The target is UPF0102 protein H8696_03905, a bacterial protein, and the sequence shown may be only one of its domains.

Target sequence: MSRMLKDVGDRGEALAAAYLESKGCRILARNFRTKMGELDIVAQEPGNRVVFVEVKTRRGNLYGSGAEAVTAAKQRHLLLAAEVFLSQRKLWDLPMRFDVVEITWRGDEPLIRHIENAFGA

Starting nanobody, with both chains numbered sequentially as shown: QVQLVESGGGLVQSGDSLRLSCTASGRNVRRYTMGWYRQAPGKRRELVADIFVAGNTVYADSVKGRFTISRDNTKDTVYLQMNSLKPEDTAVYYCNALLAVTGEDYWGKGTQVTVSS

The predicted pose of the binder on its target:
Amino acid sequence: MSRMLKDVGDRGEALAAAYLESKGCRILARNFRTKMGELDIVAQEPGNRVVFVEVKTRRGNLYGSGAEAVTAAKQRHLLLAAEVFLSQRKLWDLPMRFDVVEITWRGDEPLIRHIENAFGA
Amino acid sequence: QVQLVESGGGLVQSGDSLRLSCTASGRNVRRYTMGWYRQAPGKRRELVADIFVAGNTVYADSVKGRFTISRDNTKDTVYLQMNSLKPEDTAVYYCNALLAVTGEDYWGKGTQVTVSS
């Protein structure tokens, strides 16, 4: 991946984390890696719900999809990685949710779209 | 270790419904992701549906909207409700229990589902 694309992705994840903190969440982990998959951001709401956040970074695509659907294979990997996280941190009794935070760049201006409960339910 | 006992397979007509059951026994069975896989002759075993510890579900595209996986932790049993069955659903259906933190998994012996025209 080019240095420029990596820098855009790093900025997007940092923005997503700051956005979640501005909503009152505590960041529990970033880039949590397992053999089953990787979690971009793990956050906790003030009410103790654990929120697993997939960060998607895009450039100015206003047509069609709006937000890319998370594939069944990707959802499975995210759910398994979440189970590893909850097990290791002994948080499995807390309610949980999966969200997508989509960041669309128009030049240097980011647009944040937060999709709560993006899959499962 | 976990033991899985499947039931509910059989021969049905196209358009029929069938419900599979898988009862798990062993230590901490509630901490396992449970799922159904299927294997038709000459094909690879494929995921049909998973149900995760928190109750989230994932389905293969080919069964989405027709099949429903559910879990009853009071009976340590996972169900697969299969509606609107098609001949291409014919396969041996296997129950799987996966402990994500270790990567260890266990398989049932499988139950045959045959859907005729």

Every structure and every binding outcome described here is a computed estimate, not a measurement, and would need experiments to confirm it.

Would a mutant with tyrosine in place of Ala100 bind the target better or worse than the baseline, which for now is the starting nanobody? It is predicted to bind far worse. Ala100 sits in CDR3, where its small methyl side chain rests against Leu80 on a target helix. With tyrosine there, the model no longer settles on a reliable placement of the binder, so no new contacts can be read. A likely reason is size: a bulky ring may not fit where a methyl group did. The baseline is unchanged.

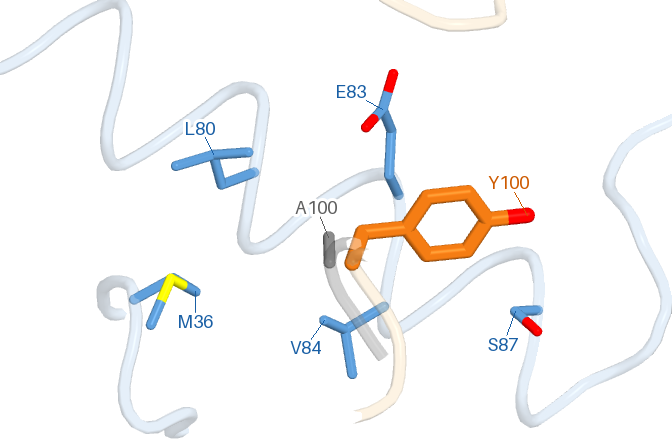
Close-up of tyrosine in place of the binder's Ala100, with the old side chain in gray, the new one in orange and the target's Met36, Leu80, Glu83, Val84 and Ser87 in blue. Only one of the repeated predictions is pictured each time, with dashes for its possible hydrogen bonds; the text goes by what most predictions agree on, which may be fewer bonds.

Does aspartate in place of Tyr59 favour or disfavour binding to the target? It is predicted to do neither. Tyr59, near the end of CDR2, only grazes the target's Ala72, and the aspartate makes no lasting contact at all. Swapping a large aromatic side chain for a small, negatively charged one is a drastic change, but it probably matters little where the original residue contributes so little. The starting nanobody remains the baseline.

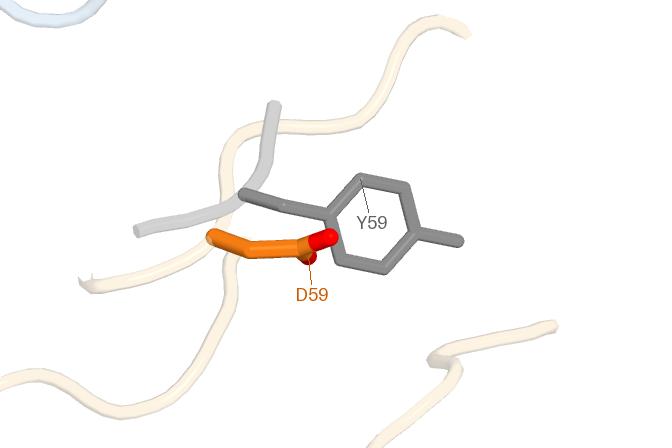
Close-up of aspartate in place of the binder's Tyr59, with no target residue near enough to be drawn.

With proline in place of Arg31, how does the mutant compare with the baseline? It is predicted to bind worse. Arg31 is in CDR1 and lightly touches Trp92 in a target loop. Proline loses that touch, and elsewhere the binder's Val101 gives up its packing against the target's Ser87. Proline is shorter, uncharged and stiffens the backbone, so it may both fall short of the tryptophan and disturb the loop, though the prediction cannot separate the two effects. This replacement is not kept.

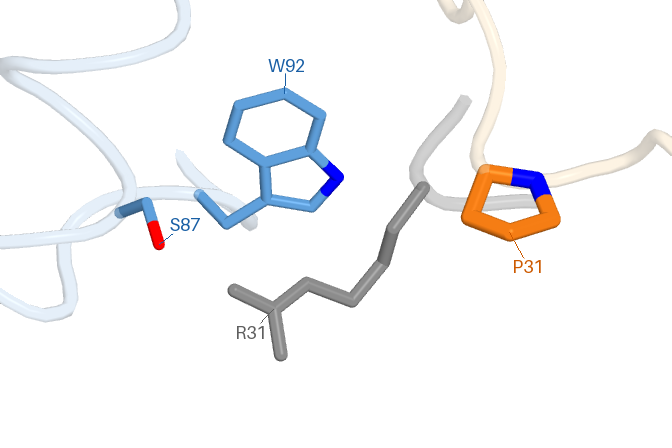
Close-up of proline in place of the binder's Arg31, with the target's Ser87 and Trp92.

Would serine in place of Gly103 disrupt binding to the target? No, predicted binding looks undisturbed. Gly103 lies in CDR3 and makes only slight contact with Met36 in a target loop. Serine touches Met36 just as lightly and reaches Lys35 as well, while the binder's Leu98 now packs against Met36. These small additions bring no predicted gain, perhaps because a serine side chain is too small to add much. The baseline stays as it was.

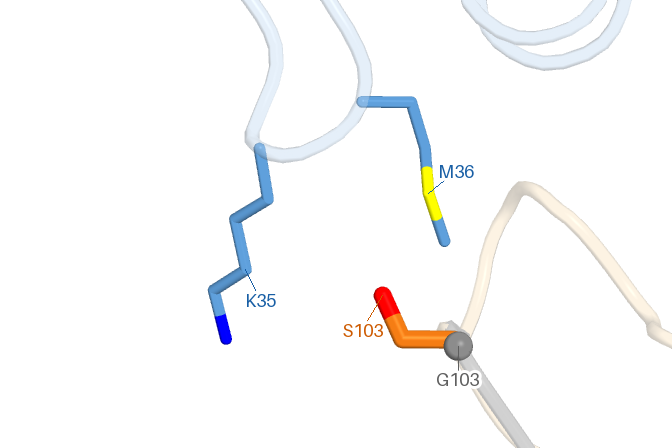
Close-up of serine in place of the binder's Gly103, with the target's Lys35 and Met36.

Would a mutant with glutamine in place of Ala100 bind better or worse than the baseline? Far worse, according to the prediction. This is the CDR3 position where alanine rests against the target's Leu80. Glutamine is longer and polar, and once again the model finds no dependable placement for the binder. Its polar end would suit a leucine poorly, but tyrosine also fails here, so extra size is the simpler shared explanation. Alanine stays.

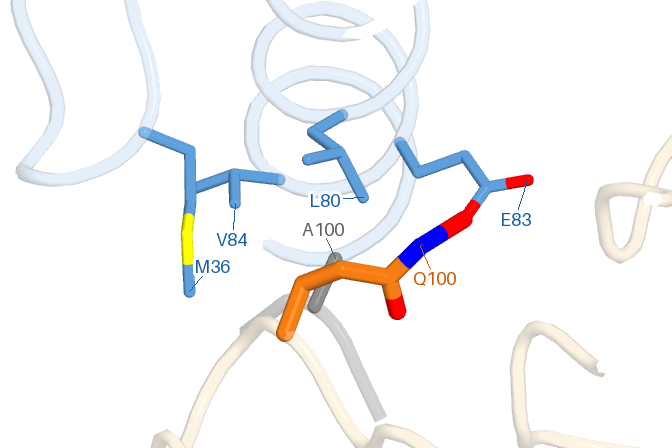
Close-up of glutamine in place of the binder's Ala100, with the target's Met36, Leu80, Glu83 and Val84.

Does tyrosine in place of Val101 favour or disfavour binding? Neither: the mutant is predicted to bind about as well as the baseline. Val101, next along CDR3, packs against Ser87 on a target helix. Tyrosine keeps that contact and extends it to the neighbouring Gln88. Both of these target residues are polar, so a larger aromatic surface may gain little from covering them. Unlike its neighbour Ala100, this position appears to have room for a big side chain. The starting nanobody is still the baseline.

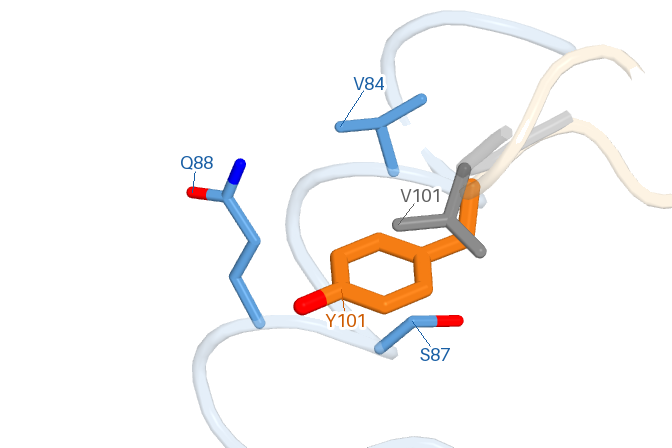
Close-up of tyrosine in place of the binder's Val101, with the target's Val84, Ser87 and Gln88.

With isoleucine in place of Val53, how does the mutant compare with the baseline? The two are predicted to bind comparably. Val53 is in CDR2, where its backbone forms a hydrogen bond to the target's Glu83 and its side chain packs against the same residue. Isoleucine does both of these things too. The side chains differ by a single carbon, and the hydrogen bond belongs to the backbone, so it is unsurprising that little changes. The replacement is not carried forward.

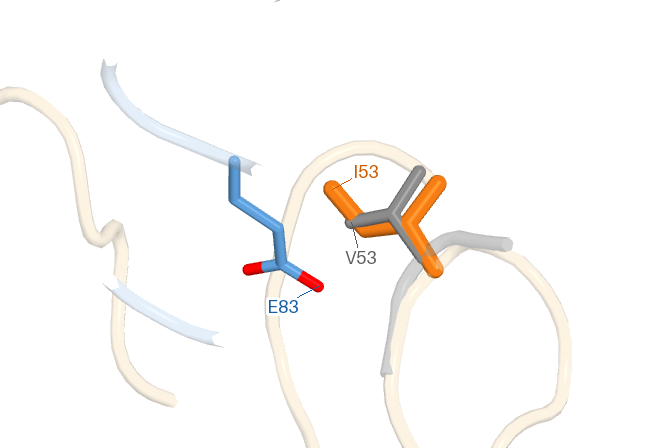
Close-up of isoleucine in place of the binder's Val53, with the target's Glu83.

Would valine in place of Ala100 disrupt binding? Yes, the prediction is that binding is badly disrupted, leaving the mutant far worse than the baseline. Alanine's contact with the target's Leu80 is again replaced by a complex the model cannot place with any assurance. Valine is nonpolar and only modestly larger than alanine, so polarity cannot be the common fault. What tyrosine, glutamine and valine share is being bigger than alanine, which suggests a tight spot. Alanine remains.

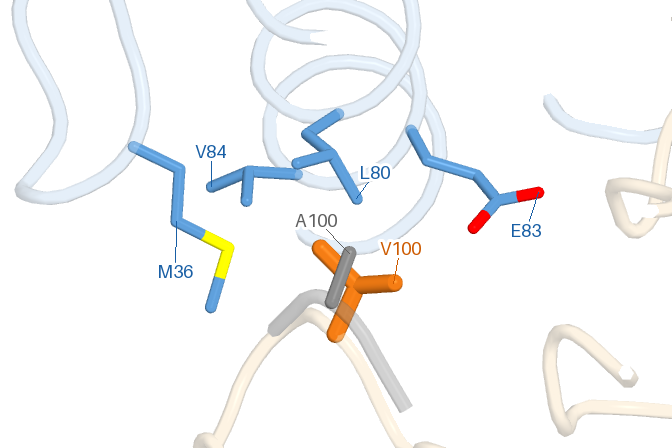
Close-up of valine in place of the binder's Ala100, with the target's Met36, Leu80, Glu83 and Val84.

Would a mutant with phenylalanine in place of Tyr59 bind better or worse than the baseline? Neither; it is predicted to be about the same. In CDR2, Tyr59 brushes the target's Ala72, and phenylalanine does likewise. The replacement removes only a hydroxyl group, which makes no contact with the target in the baseline. Together with the aspartate result, this suggests that position 59 has little say in binding. The baseline does not change.

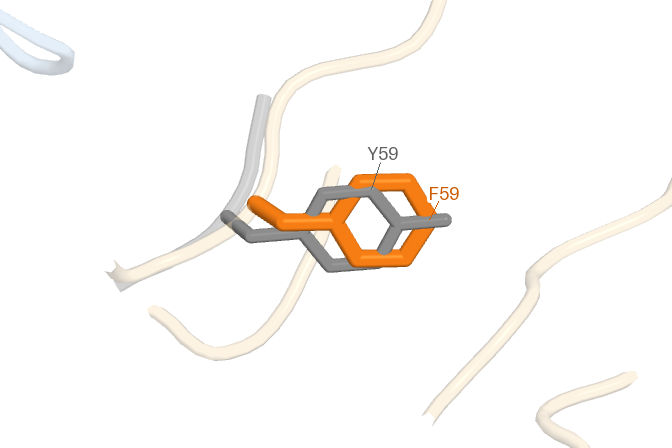
Close-up of phenylalanine in place of the binder's Tyr59, with no target residue near enough to be drawn.

Does lysine in place of Phe52 favour or disfavour binding to the target? It is predicted to disfavour it strongly. Phe52 lies in CDR2, with its ring against Arg76, Leu79 and Leu80 on the target's helices. With lysine, the model loses any trustworthy placement of the binder. Lysine is a poor substitute on plain chemical grounds: it puts a positive charge where a nonpolar ring met two leucines, and close to an arginine that is also positive. Phenylalanine stays.

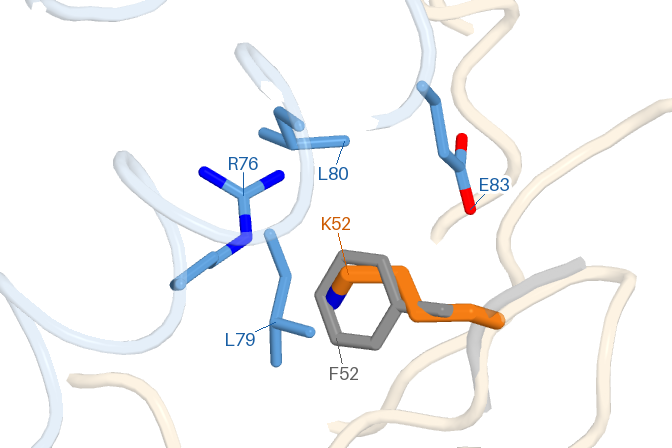
Close-up of lysine in place of the binder's Phe52, with the target's Arg76, Leu79, Leu80 and Glu83.

With phenylalanine in place of Asn56, how does the mutant compare with the baseline? It is predicted to bind better. Asn56, in CDR2, packs only against the target's Leu79. Phenylalanine keeps that contact and adds Met96 and Phe98 on the target's strands, plus Gly120 and Ala121 near its end. A large nonpolar ring probably suits this largely nonpolar surface better than a small polar amide. The replacement is kept, so the baseline now carries Phe56.

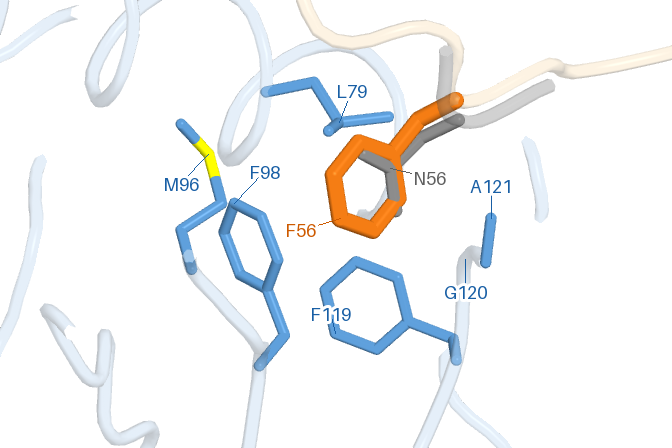
Close-up of phenylalanine in place of the binder's Asn56, with the target's Leu79, Met96, Phe98, Phe119, Gly120 and Ala121.

Would isoleucine in place of Ala54 disrupt binding? No, it is predicted to enhance it. Ala54, also in CDR2, packs against the target's Met96. Isoleucine keeps that contact and adds Leu79, Trp92 and Phe98. The neighbouring Phe56 gives up its contacts with Met96 and Ala121, so the gain comes with some rearrangement. A larger nonpolar side chain likely covers more of this greasy patch than a methyl group can. The baseline now carries Phe56 and Ile54.

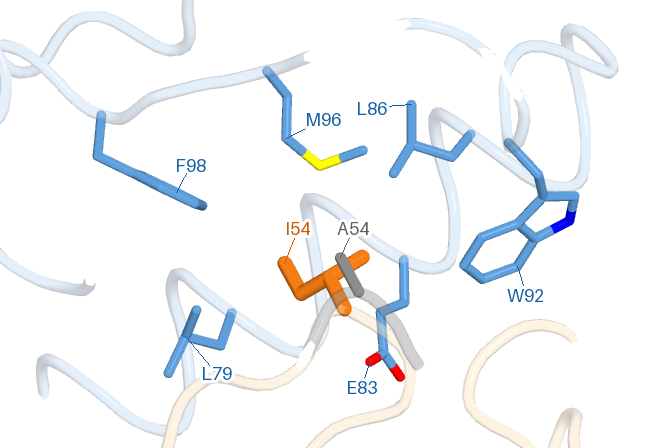
Close-up of isoleucine in place of the binder's Ala54, with the target's Leu79, Glu83, Leu86, Trp92, Met96 and Phe98.

Would a mutant with serine in place of Leu98 bind better or worse than this baseline? Far worse, by prediction. Leu98 is in CDR3 and packs against the target's Leu80; serine merely skims Arg76. Phe56 regains Ala121 and Ala100 packs against Leu80, but Arg31 loses Trp92, Ile54 loses Phe98 and Val101 loses Ser87. Serine is small and polar, so it probably cannot replace leucine's nonpolar bulk. Leucine stays.

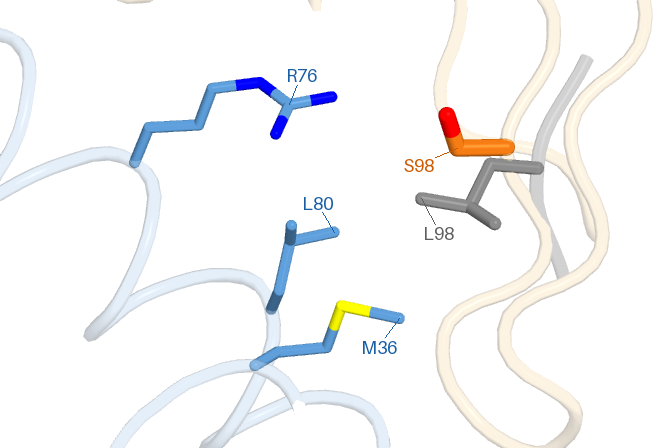
Close-up of serine in place of the binder's Leu98, with the target's Met36, Arg76 and Leu80.

Does valine in place of Thr33 favour or disfavour binding? It is predicted to favour it. Thr33, in CDR1, packs against the target's Leu80 and forms a hydrogen bond to Glu83. Valine has no hydroxyl group, so that bond is gone, and only faint touches to both residues remain. The contacts therefore do not explain the gain. One possibility is that valine, being nonpolar, pays less for leaving water. The replacement is kept, and the baseline now carries Phe56, Ile54 and Val33.

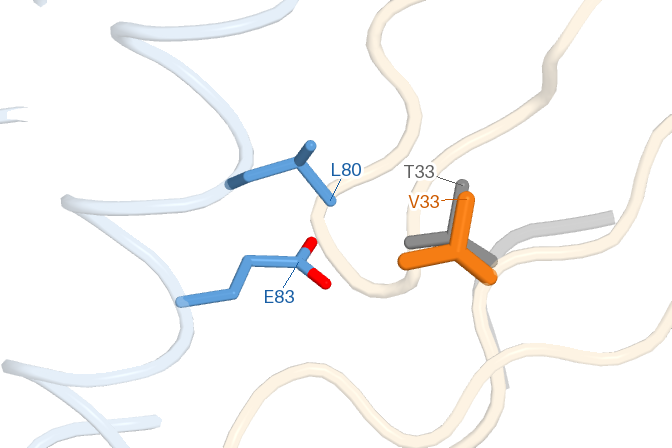
Close-up of valine in place of the binder's Thr33, with the target's Leu80 and Glu83.

With alanine in place of Val58, how does the mutant compare with the baseline? It is predicted to bind worse. Val58, in CDR2, packs against Ala72 and Arg76 on a target helix. Alanine holds no steady contact with the target, and although the framework residue Leu47 now packs against Arg76, this does not make up the difference. The shorter side chain probably leaves the helix less well covered. Valine stays.

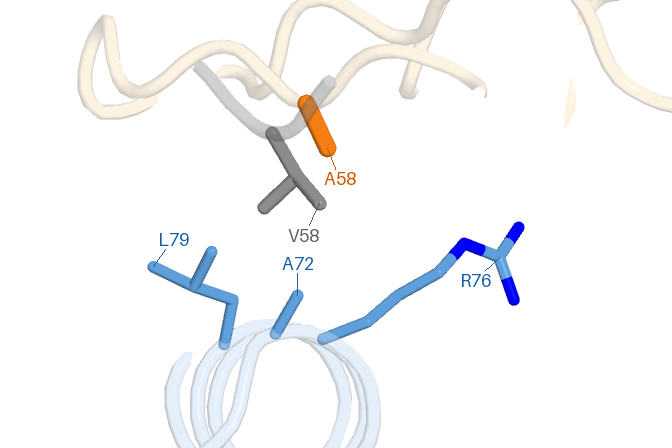
Close-up of alanine in place of the binder's Val58, with the target's Ala72, Arg76 and Leu79.

Would proline in place of Leu98 disrupt binding? Yes, severely, according to the prediction. In the current baseline Leu98 lightly touches the target's Met36, Arg76 and Leu80; proline keeps only the touch to Arg76. Ile54 also loses Phe98, while Val58 exchanges Arg76 for Gln75. Proline is nonpolar, so polarity alone cannot explain the failures at this position. Both serine and proline are smaller than leucine, and proline may also alter the loop's shape. The replacement is rejected.

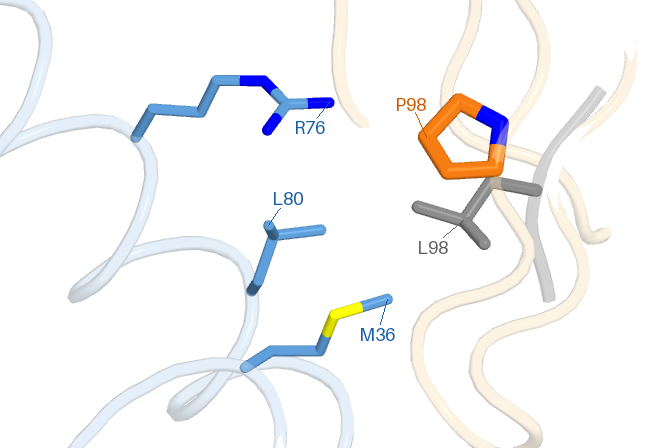
Close-up of proline in place of the binder's Leu98, with the target's Met36, Arg76 and Leu80.

The best design overall is therefore the baseline with Phe56, Ile54 and Val33, predicted to bind far better than the starting nanobody.

Final nanobody: QVQLVESGGGLVQSGDSLRLSCTASGRNVRRYVMGWYRQAPGKRRELVADIFVIGFTVYADSVKGRFTISRDNTKDTVYLQMNSLKPEDTAVYYCNALLAVTGEDYWGKGTQVTVSS

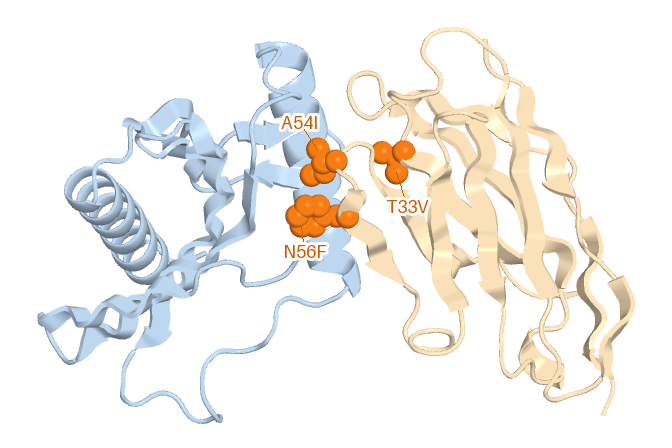
The whole final complex, with the target in pale blue, the binder in pale orange and the side chains that differ from the start as orange spheres.

What does this target want from a binder? The predictions favor a CDR2 rich in nonpolar side chains. Position 56 gains from a large aromatic ring against Leu79, Phe98 and the target's last residues, and position 54 from a branched nonpolar chain against Trp92, Met96 and Phe98, although isoleucine was tried there only with Phe56 already present. Phe52 should stay nonpolar, since lysine fails badly, and Val58 should not shrink to alanine. Val53 offers its backbone to Glu83 and tolerates isoleucine.

In CDR3, the predictions favor keeping position 100 as small as alanine and position 98 as leucine, even though Leu98 touches the final complex only lightly. In CDR1, they favor valine at position 33, for reasons the contacts leave open, and arginine over proline at position 31. Asp50 forms a salt bridge with the target's Arg76, and Tyr37 a hydrogen bond to it; neither was varied, so their importance is inferred from contacts alone. Positions 59, 101 and 103 seem tolerant of the changes tried. The things to avoid are added bulk at position 100, positive charge at position 52, and the loss of nonpolar size at positions 58 and 98.